The binder covered a mostly helical surface of the alkyl hydroperoxide reductase AhpD, where exposed methionines and a tyrosine lay among charged and polar side chains and a stretch of loop. An 85-residue minibinder, it laid its first helix across this surface, with smaller contributions from its second and third. All structures here were computed, so every effect on binding is a prediction rather than a measurement.

Target sequence: MIAIQNETLVSLFEQLNISEDNVSAELVKLADADSKYLKDLKINVQNSLNYPNLTKKESALLALSIALNEKNNVLIPVFEQMATENGASAEEVAETVAVVSMMNVNNVFYRFRHYTNKDYYNQTPAGIKMSVMMSPVLGKEFFELMSLAVSAVNGCEMCVNAHEDSVIKHGATQARVYDAIRLSAIIKGFAAIL

Starting binder sequence: SLREEFEDKVAQQMDALMMLHHVKADATPAQKPRKVARVRRIFDKVARETHEVIAASPPEIAGLIRENLEDSTEFFDNLAAQILQ

A model of the two together, with the target as the first chain:
């Protein structure tokens, strides 16, 4: 039986309830090199899940959306469990999956319009169905905040600008947006090496 | 179904808002009035079609559709005004 020897990794995995069996080769490389980055990662992940302008449920659902977006099979069940422990319904978890998929469609399409900037593409209706937006279980404001976070991770400038405008109009503060984006960036970085 | 028609109109309203965001990002000052007017014609068509769905809907559902259209129209008008400043 091989156990994690690095104190920082042990602490991080315990705090997130990640089984030591899920340690990645990438994290082992950092541990073997005694890299300072492991402490940075632990601190950033911990702080981001506790930012003041997000509830614990919201932080978990946002983290889940990024884990899904990155297809990280270790983090997906971790953040789904965290979300349900903090009151997320099965319907809210399912809608998080829908948001991730829908934003990946829109992020490709609207980046294409932006990059090419041709009248035909800019003025021909998209014809893409978005029925989940009609009455979101997550609520309109949080649905838009999650859409913003996924779009930012995927690099769709127009989608980011549109969703930021929408989420502010639905009552979010810029501080709340900032917390969501910092959390999302940190979780993406974690997902990249776990 | 009426649900499918409403859902299609929500998607079309969002797409028109994205067209307007594109004008904001990429149009020159000289191009903005004409490009905004073109997107407004697209949005106005979707709005008329949404009113047809409202007229065909039971009162409870019609109210929901109307609120959605009013919200989208407010977003459109505010963004259009911002672009034309």
């Amino acid at each position: 039986m091989i156990a994690i020897q690095n104190e920082t990794l042990v602490s991080l995995f315990e705090q997130l309830n990640i089984s030591e069996d899920n340690v990645s080769a990438e994290l082992v490389k950092l541990a073997d090199a005694d890299s300072k980055y492991l402490k940075d990662l632990k601190i950033n992940v911990q702080n981001s899940l506790n930012y003041p302008n997000l509830t614990k449920k919201e932080s978990a659902l946002l983290a889940l959306s990024i884990a899904l977006n990155e297809k990280n099979n270790v983090l997906i069940p971790v953040f789904e469990q965290m979300a349900t422990e903090n009151g997320a319904s099965a319907e809210e978890v399912a809608e998080t999956v829908a948001v991730v998929s829908m934003m990946n469609v829109n992020n490709v399409f609207y980046r294409f319009r932006h990059y090419t900037n041709k009248d035909y593409y800019n003025q021909t209706p998209a014809g893409i169905k978005m029925s989940v937006m009609m009455s979101p279980v997550l609520g309109k404001e949080f649905f838009e905040l999650m859409s913003l976070a996924v779009s930012a991770v995927n690099g769709c400038e127009m989608c980011v600008n549109a969703h930021e405008d929408s989420v502010i109009k639905h009552g979010a503060t810029q501080a709340r947006v900032y917390d969501a984006i910092r959390l999302s960036a940190i979780i993406k970085g974690f997902a990249a090496i776990l | 179904s009426l649900r499918e028609e409403f859902e299609d109109k929500v998607a079309q309203q969002m797409d028109a808002l994205m067209m307007l965001h594109h004008v904001k990002a990429d149009a020159t000052p000289a191009q903005k009035p004409r490009k905004v007017a073109r997107v407004r014609r697209i949005f106005d068509k979707v709005a008329r079609e949404t009113h047809e769905v409202i007229a065909a809907s039971p009162p409870e559902i019609a109210g929901l559709i109307r609120e959605n259209l009013e919200d989208s129209t407010e977003f459109f008008d505010n963004l259009a005004a911002q672009i034309l400043q």

Each step made one or more swaps in the template, meaning the best design up to that point.

## Step 1: Asp15Val

Binder Asp15, on helix 1, formed a salt bridge with target Arg113 and hydrogen bonds with Tyr110 and the backbone of Ala126. With valine in its place, predicted affinity was far lower, and the template was kept. The variant could not be placed reliably on the target. Valine has neither a charge nor a side-chain hydrogen-bond acceptor, so the swap probably removed a polar anchor.

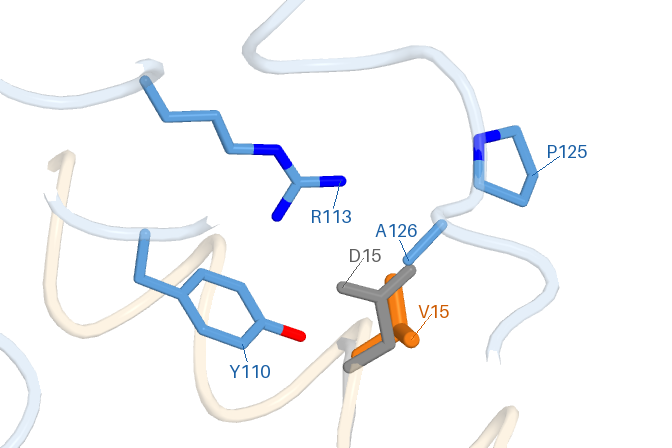
Asp15Val is overlaid on the earlier pose near target Tyr110, Arg113 and Ala126, with the old side chain gray, the new one orange and target residues blue. The close-ups each come from a single predicted structure, whose polar contacts are dashed; some don't hold up in repeat predictions, and the text doesn't count them.

## Step 2: Glu7Gln and His22Lys

Binder Glu7 lay against target Ser131 and Met134, hydrogen-bonding to the serine. Farther along helix 1, His22 touched target His114 and Met158 and hydrogen-bonded to Asn117 and Asn122. Swapping both left predicted affinity about the same, and neither swap was retained. Gln7 kept its packing without the hydrogen bond, while Lys22 reached target Arg113 but no longer bonded to Asn122. These changes may have been minor or may have offset each other.

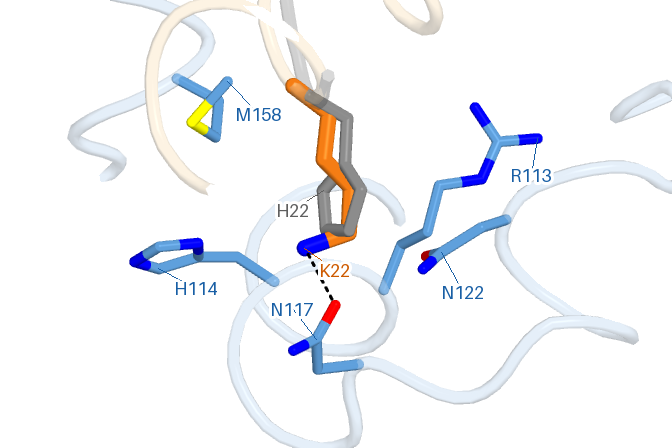
His22Lys is shown with target Arg113, His114, Asn117, Asn122 and Met158.

## Step 3: His22Gln

Binder His22, still bonded to target Asn117 and Asn122, was next replaced on its own. Glutamine was computed to be favorable and entered the template. It preserved both bonds and added one to the backbone of target Arg113, a residue that binder Met19 now also touched. A flexible, neutral amide can both donate and accept hydrogen bonds, and probably fitted this polar site better than a rigid ring.

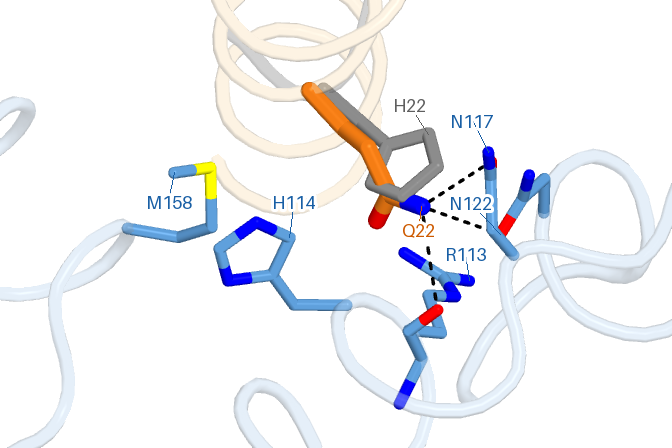
His22Gln is shown among target Arg113, His114, Asn117 and Asn122.

## Step 4: Met14Phe and Asp26His

In the template, binder Met14 rested on target Met130, while binder Asp26 hydrogen-bonded to target His114 and touched Asn117. Predicted affinity was higher with these helix 1 swaps, and both were carried forward.

Phe14 nestled among target Tyr110, Met130, Met133 and His163, and His26 added hydrogen bonds to target Asn117 and the His114 backbone. Elsewhere, binder Lys35 gained a salt bridge to target Asp119, and binder Asp71 a hydrogen bond to target His170. Better filling of a largely hydrophobic pocket and a richer polar network were both plausible causes, but their contributions could not be separated.

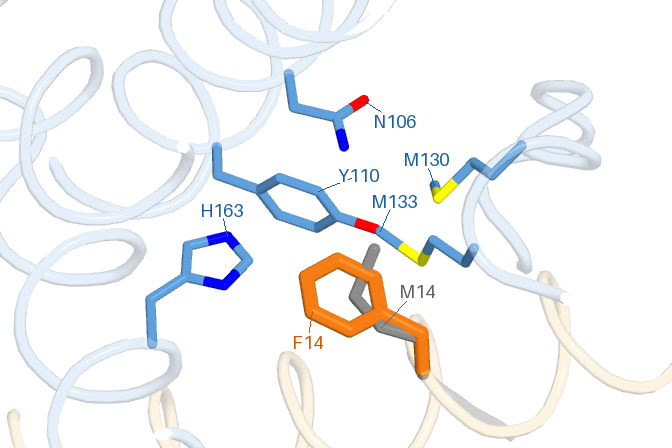
Met14Phe is shown with target Tyr110, Met130, Met133 and His163.

## Step 5: Phe6Ala

Near the start of helix 1, binder Phe6 leaned on target Met134. Trimming it to alanine was computed to be strongly favorable, and the variant became the template. Ala6 still touched Met134, and helix 3 made new contacts: binder Leu64 met target Ser135, and binder Asn68 packed against target Met134 and bonded to its backbone. Binder Glu7 lost its bond to target Ser131. The bulky ring had probably kept helix 3 from settling onto the target.

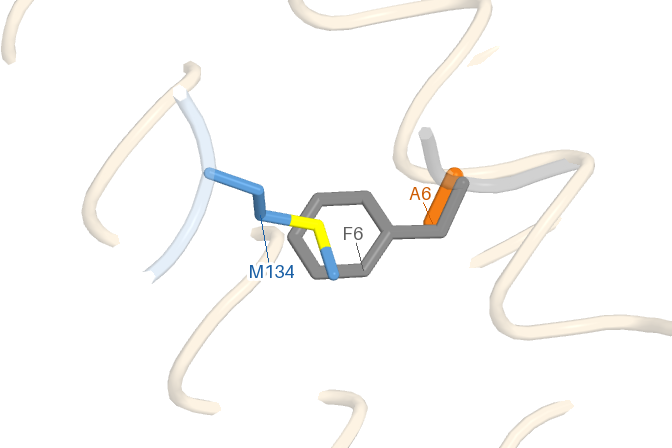
Phe6Ala is shown beside target Met134.

## Step 6: Val10Ala

One helical turn away, binder Val10 contacted target Met133 and Met134. Alanine here made little difference to predicted affinity, so valine stayed. Ala10 touched only Met134, and binder Asn68 lost its bond to that residue's backbone, suggesting that neither lost contact was decisive.

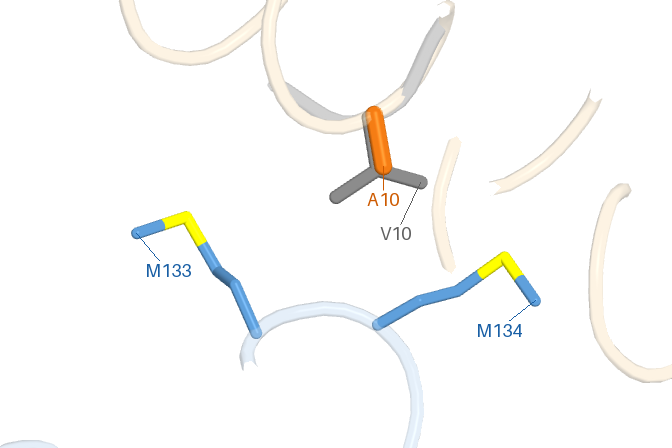
Val10Ala is shown with target Met133 and Met134.

## Step 7: Phe14Tyr

Binder Phe14 sat among target Tyr110, Met130, Met133 and His163. Adding a hydroxyl to its ring was computed to be roughly neutral, and the template was unchanged. Tyr14 kept the same neighbors and hydrogen-bonded to His163. A polar group must shed water to enter an interface, and the new bond may only have repaid that cost.

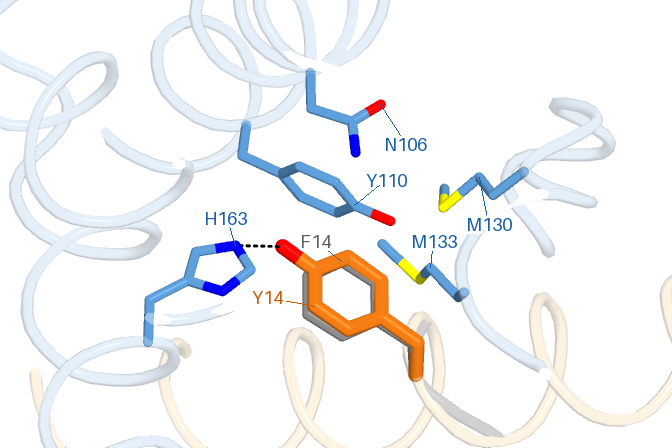
Phe14Tyr is shown among target Tyr110, Met130, Met133 and His163.

## Step 8: Asp15Lys and Lys35Asn

Binder Asp15 engaged target Tyr110, Arg113 and Ala126, while Lys35 on binder helix 2 paired with target Asp119. The double swap gave lower predicted affinity and was set aside. Lys15 traded the aspartate's partners for target Met130 and a hydrogen bond to the Ile128 backbone, and Asn35 made no lasting contact. Binder Phe14 also lost touch with target Tyr110. A positive charge near Arg113 was a likely liability, although the lost Asp119 bridge may have contributed.

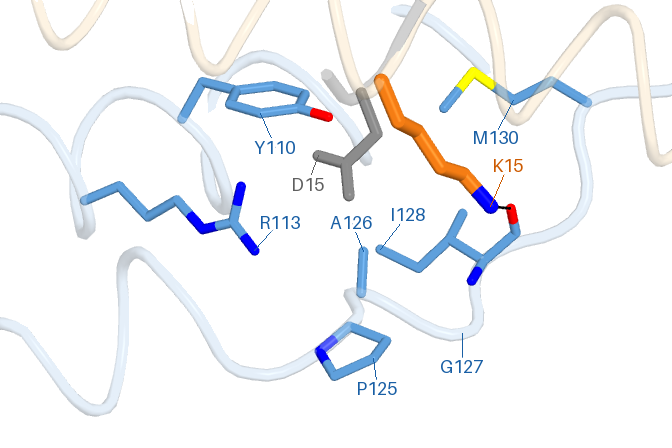
Asp15Lys is shown with target Tyr110, Arg113, Ala126, Ile128 and Met130.

## Step 9: Asp15Phe and His26Phe

Phenylalanine replaced both binder Asp15, the partner of target Tyr110, Arg113 and Ala126, and binder His26, which bonded to target His114 and Asn117. The pair was computed to be strongly unfavorable and was not kept. Phe15 lay against target Tyr110, Ala126, Ile128 and Met130, and Phe26 remained beside His114 and Asn117, but the polar bonds at both positions were gone. Nonpolar packing apparently could not replace them.

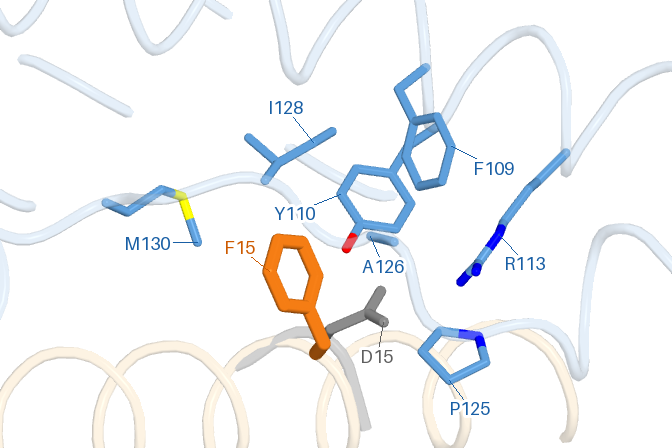
Asp15Phe is shown near target Tyr110, Arg113, Ala126, Ile128 and Met130.

## Step 10: Arg38Ser

From helix 2, binder Arg38 touched and hydrogen-bonded to target Gln123. Predicted affinity was essentially unchanged with serine, and the template kept arginine. Ser38 had no persistent contact with the target, so the original bond was probably worth little, as is common where water competes for the same groups.

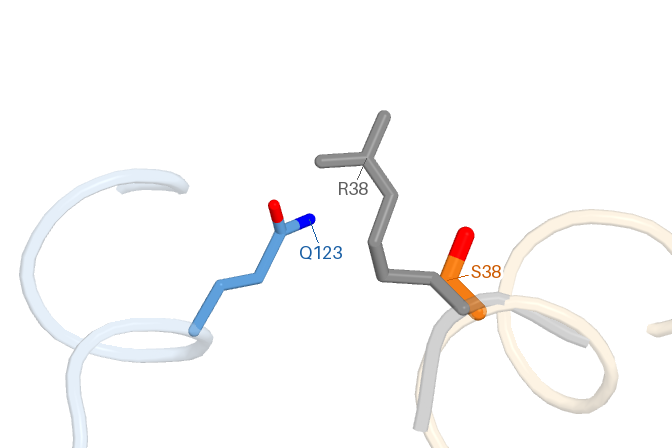
Arg38Ser is shown beside target Gln123.

## Step 11: Ala6Leu

Binder Ala6 presented just a methyl group to target Met134. When it was enlarged to leucine, predicted affinity was lower, so alanine remained. Leu6 only grazed Met134. Binder Glu7 regained its bond to target Ser131 and binder Ile65 met target Met134, but binder Leu64 and Asn68 lost their packing against target Ser135 and Met134, respectively. As with phenylalanine, bulk at position 6 seemed to disturb the seating of helix 3.

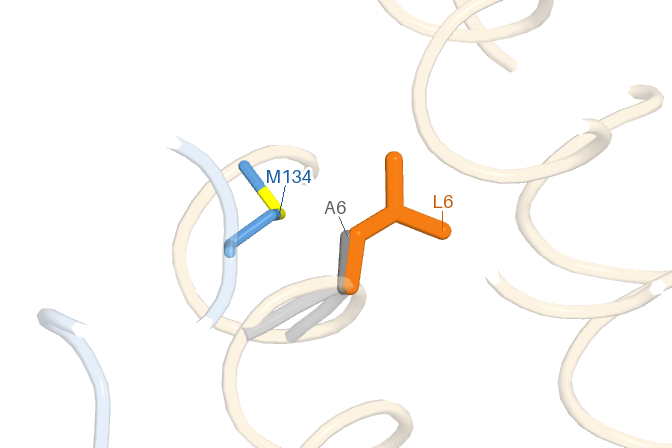
Ala6Leu is shown next to target Met134.

## Step 12: Met19His and His21Leu

On helix 1, binder Met19 touched target Gln123, and binder His21 touched target Asn161 and Ala162. Together the swaps were computed to be unfavorable, and both were dropped. His19 kept the Gln123 contact and added a hydrogen bond to the backbone of target Asn122, while Leu21 retained the old neighbors. The contacts did not explain the decline.

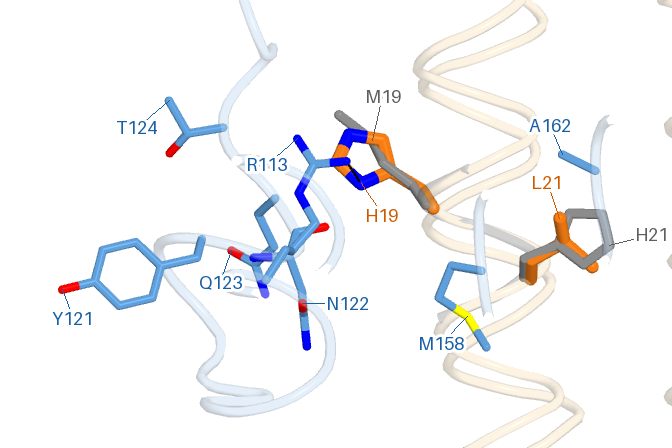
Met19His and His21Leu are shown with target Asn122, Gln123, Met158 and Ala162.

## Step 13: Ala11Val and Asp15Leu

Binder Ala11 rested on target Met130, one turn from where binder Asp15 bonded to target Tyr110, Arg113 and Ala126. With both swapped, predicted affinity was far lower, and the template stood. No dependable binding arrangement emerged. Crowding by Val11 could not be excluded, but the result matched the other variants lacking Asp15, pointing again to the loss of its polar network.

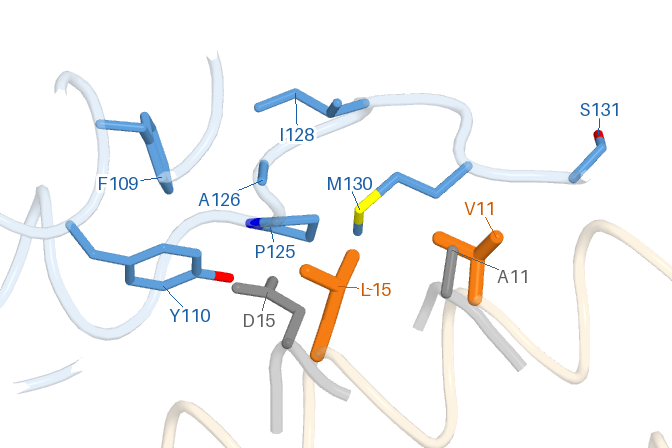
Ala11Val and Asp15Leu are shown with target Tyr110, Ala126, Met130 and Ser131.

## Step 14: Ile65Ala and Phe75Asp

On helix 3, binder Ile65 made only glancing contact with target Met134, while binder Phe75 lay across target Asp165, Ser166 and Lys169. This combination was computed to be favorable and became the template. Ala65 remained at the margin, whereas Asp75 formed a salt bridge with target Lys169, to which the backbone of binder Asp71 now also bonded. A carboxylate plausibly suited this polar patch better than an aromatic ring, though a benefit from the smaller residue at position 65 was also possible.

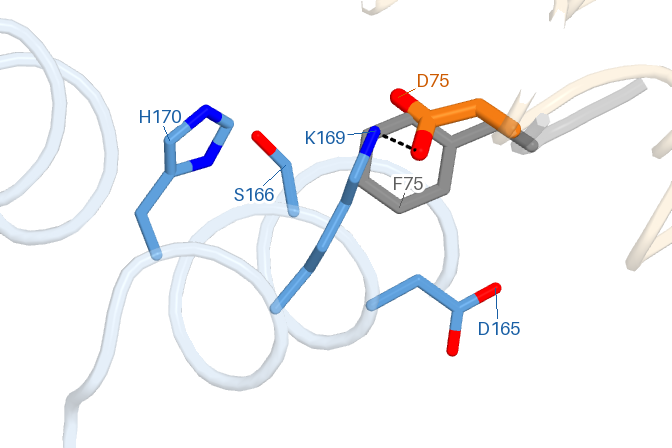
Phe75Asp is shown with target Asp165, Ser166, Lys169 and His170.

## Step 15: His21Tyr and Gln22Asn

Binder His21 contacted target Asn161 and Ala162, and binder Gln22 bonded to target Asn117, Asn122 and the Arg113 backbone. Predicted affinity stayed about level after the swaps, which were not adopted. Tyr21 added a hydrogen bond to target Asp165. The shorter Asn22 still bonded to both target asparagines but not to Arg113, and binder His26 lost its bond to target Asn117. Gains and losses may have balanced.

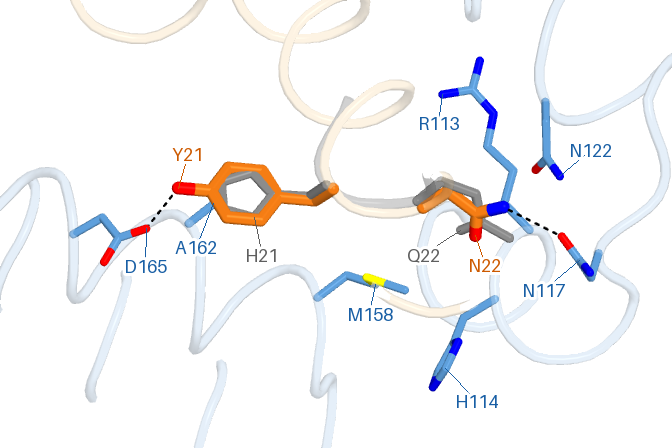
His21Tyr and Gln22Asn are shown with target Arg113, Asn117, Asn122, Ala162 and Asp165.

## The resulting design

The best design was that of step 14, carrying Phe6Ala, Met14Phe, His22Gln, Asp26His, Ile65Ala and Phe75Asp. Its predicted affinity was far higher than that of the starting binder, and its interface was modeled with confidence.

Final binder sequence: SLREEAEDKVAQQFDALMMLHQVKAHATPAQKPRKVARVRRIFDKVARETHEVIAASPPEIAGLARENLEDSTEDFDNLAAQILQ

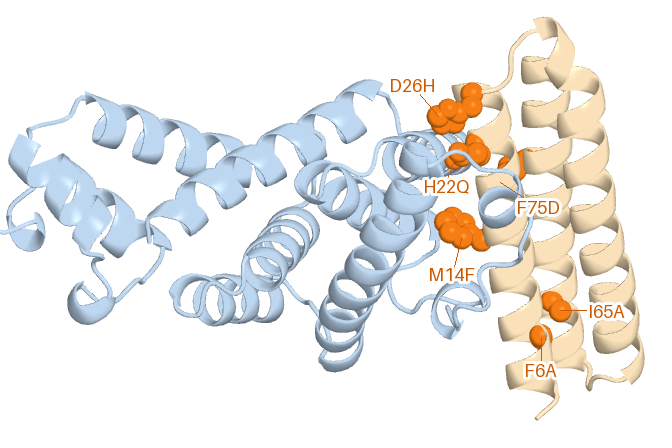
The whole final complex is shown with the target pale blue, the binder pale orange and the side chains that differ from the start as orange spheres.

Above all, the predictions favored aspartate at binder position 15, facing target Tyr110, Arg113 and Ala126. Along the same helix they favored a small residue at 6, beside target Met134, and a neutral amide at 22, facing target Asn117 and Asn122. Two pairs were favored jointly: an aromatic ring at 14, near target Met130 and Met133, with histidine at 26, near target His114; and alanine at 65 with aspartate at 75, opposite target Lys169. Binder positions 10 and 38 tolerated smaller side chains, and an extra hydrogen bond did not by itself ensure higher predicted affinity. The models argued against bulk at 6, against combining histidine at 19 with leucine at 21, and most consistently against a hydrophobic or positive side chain at 15.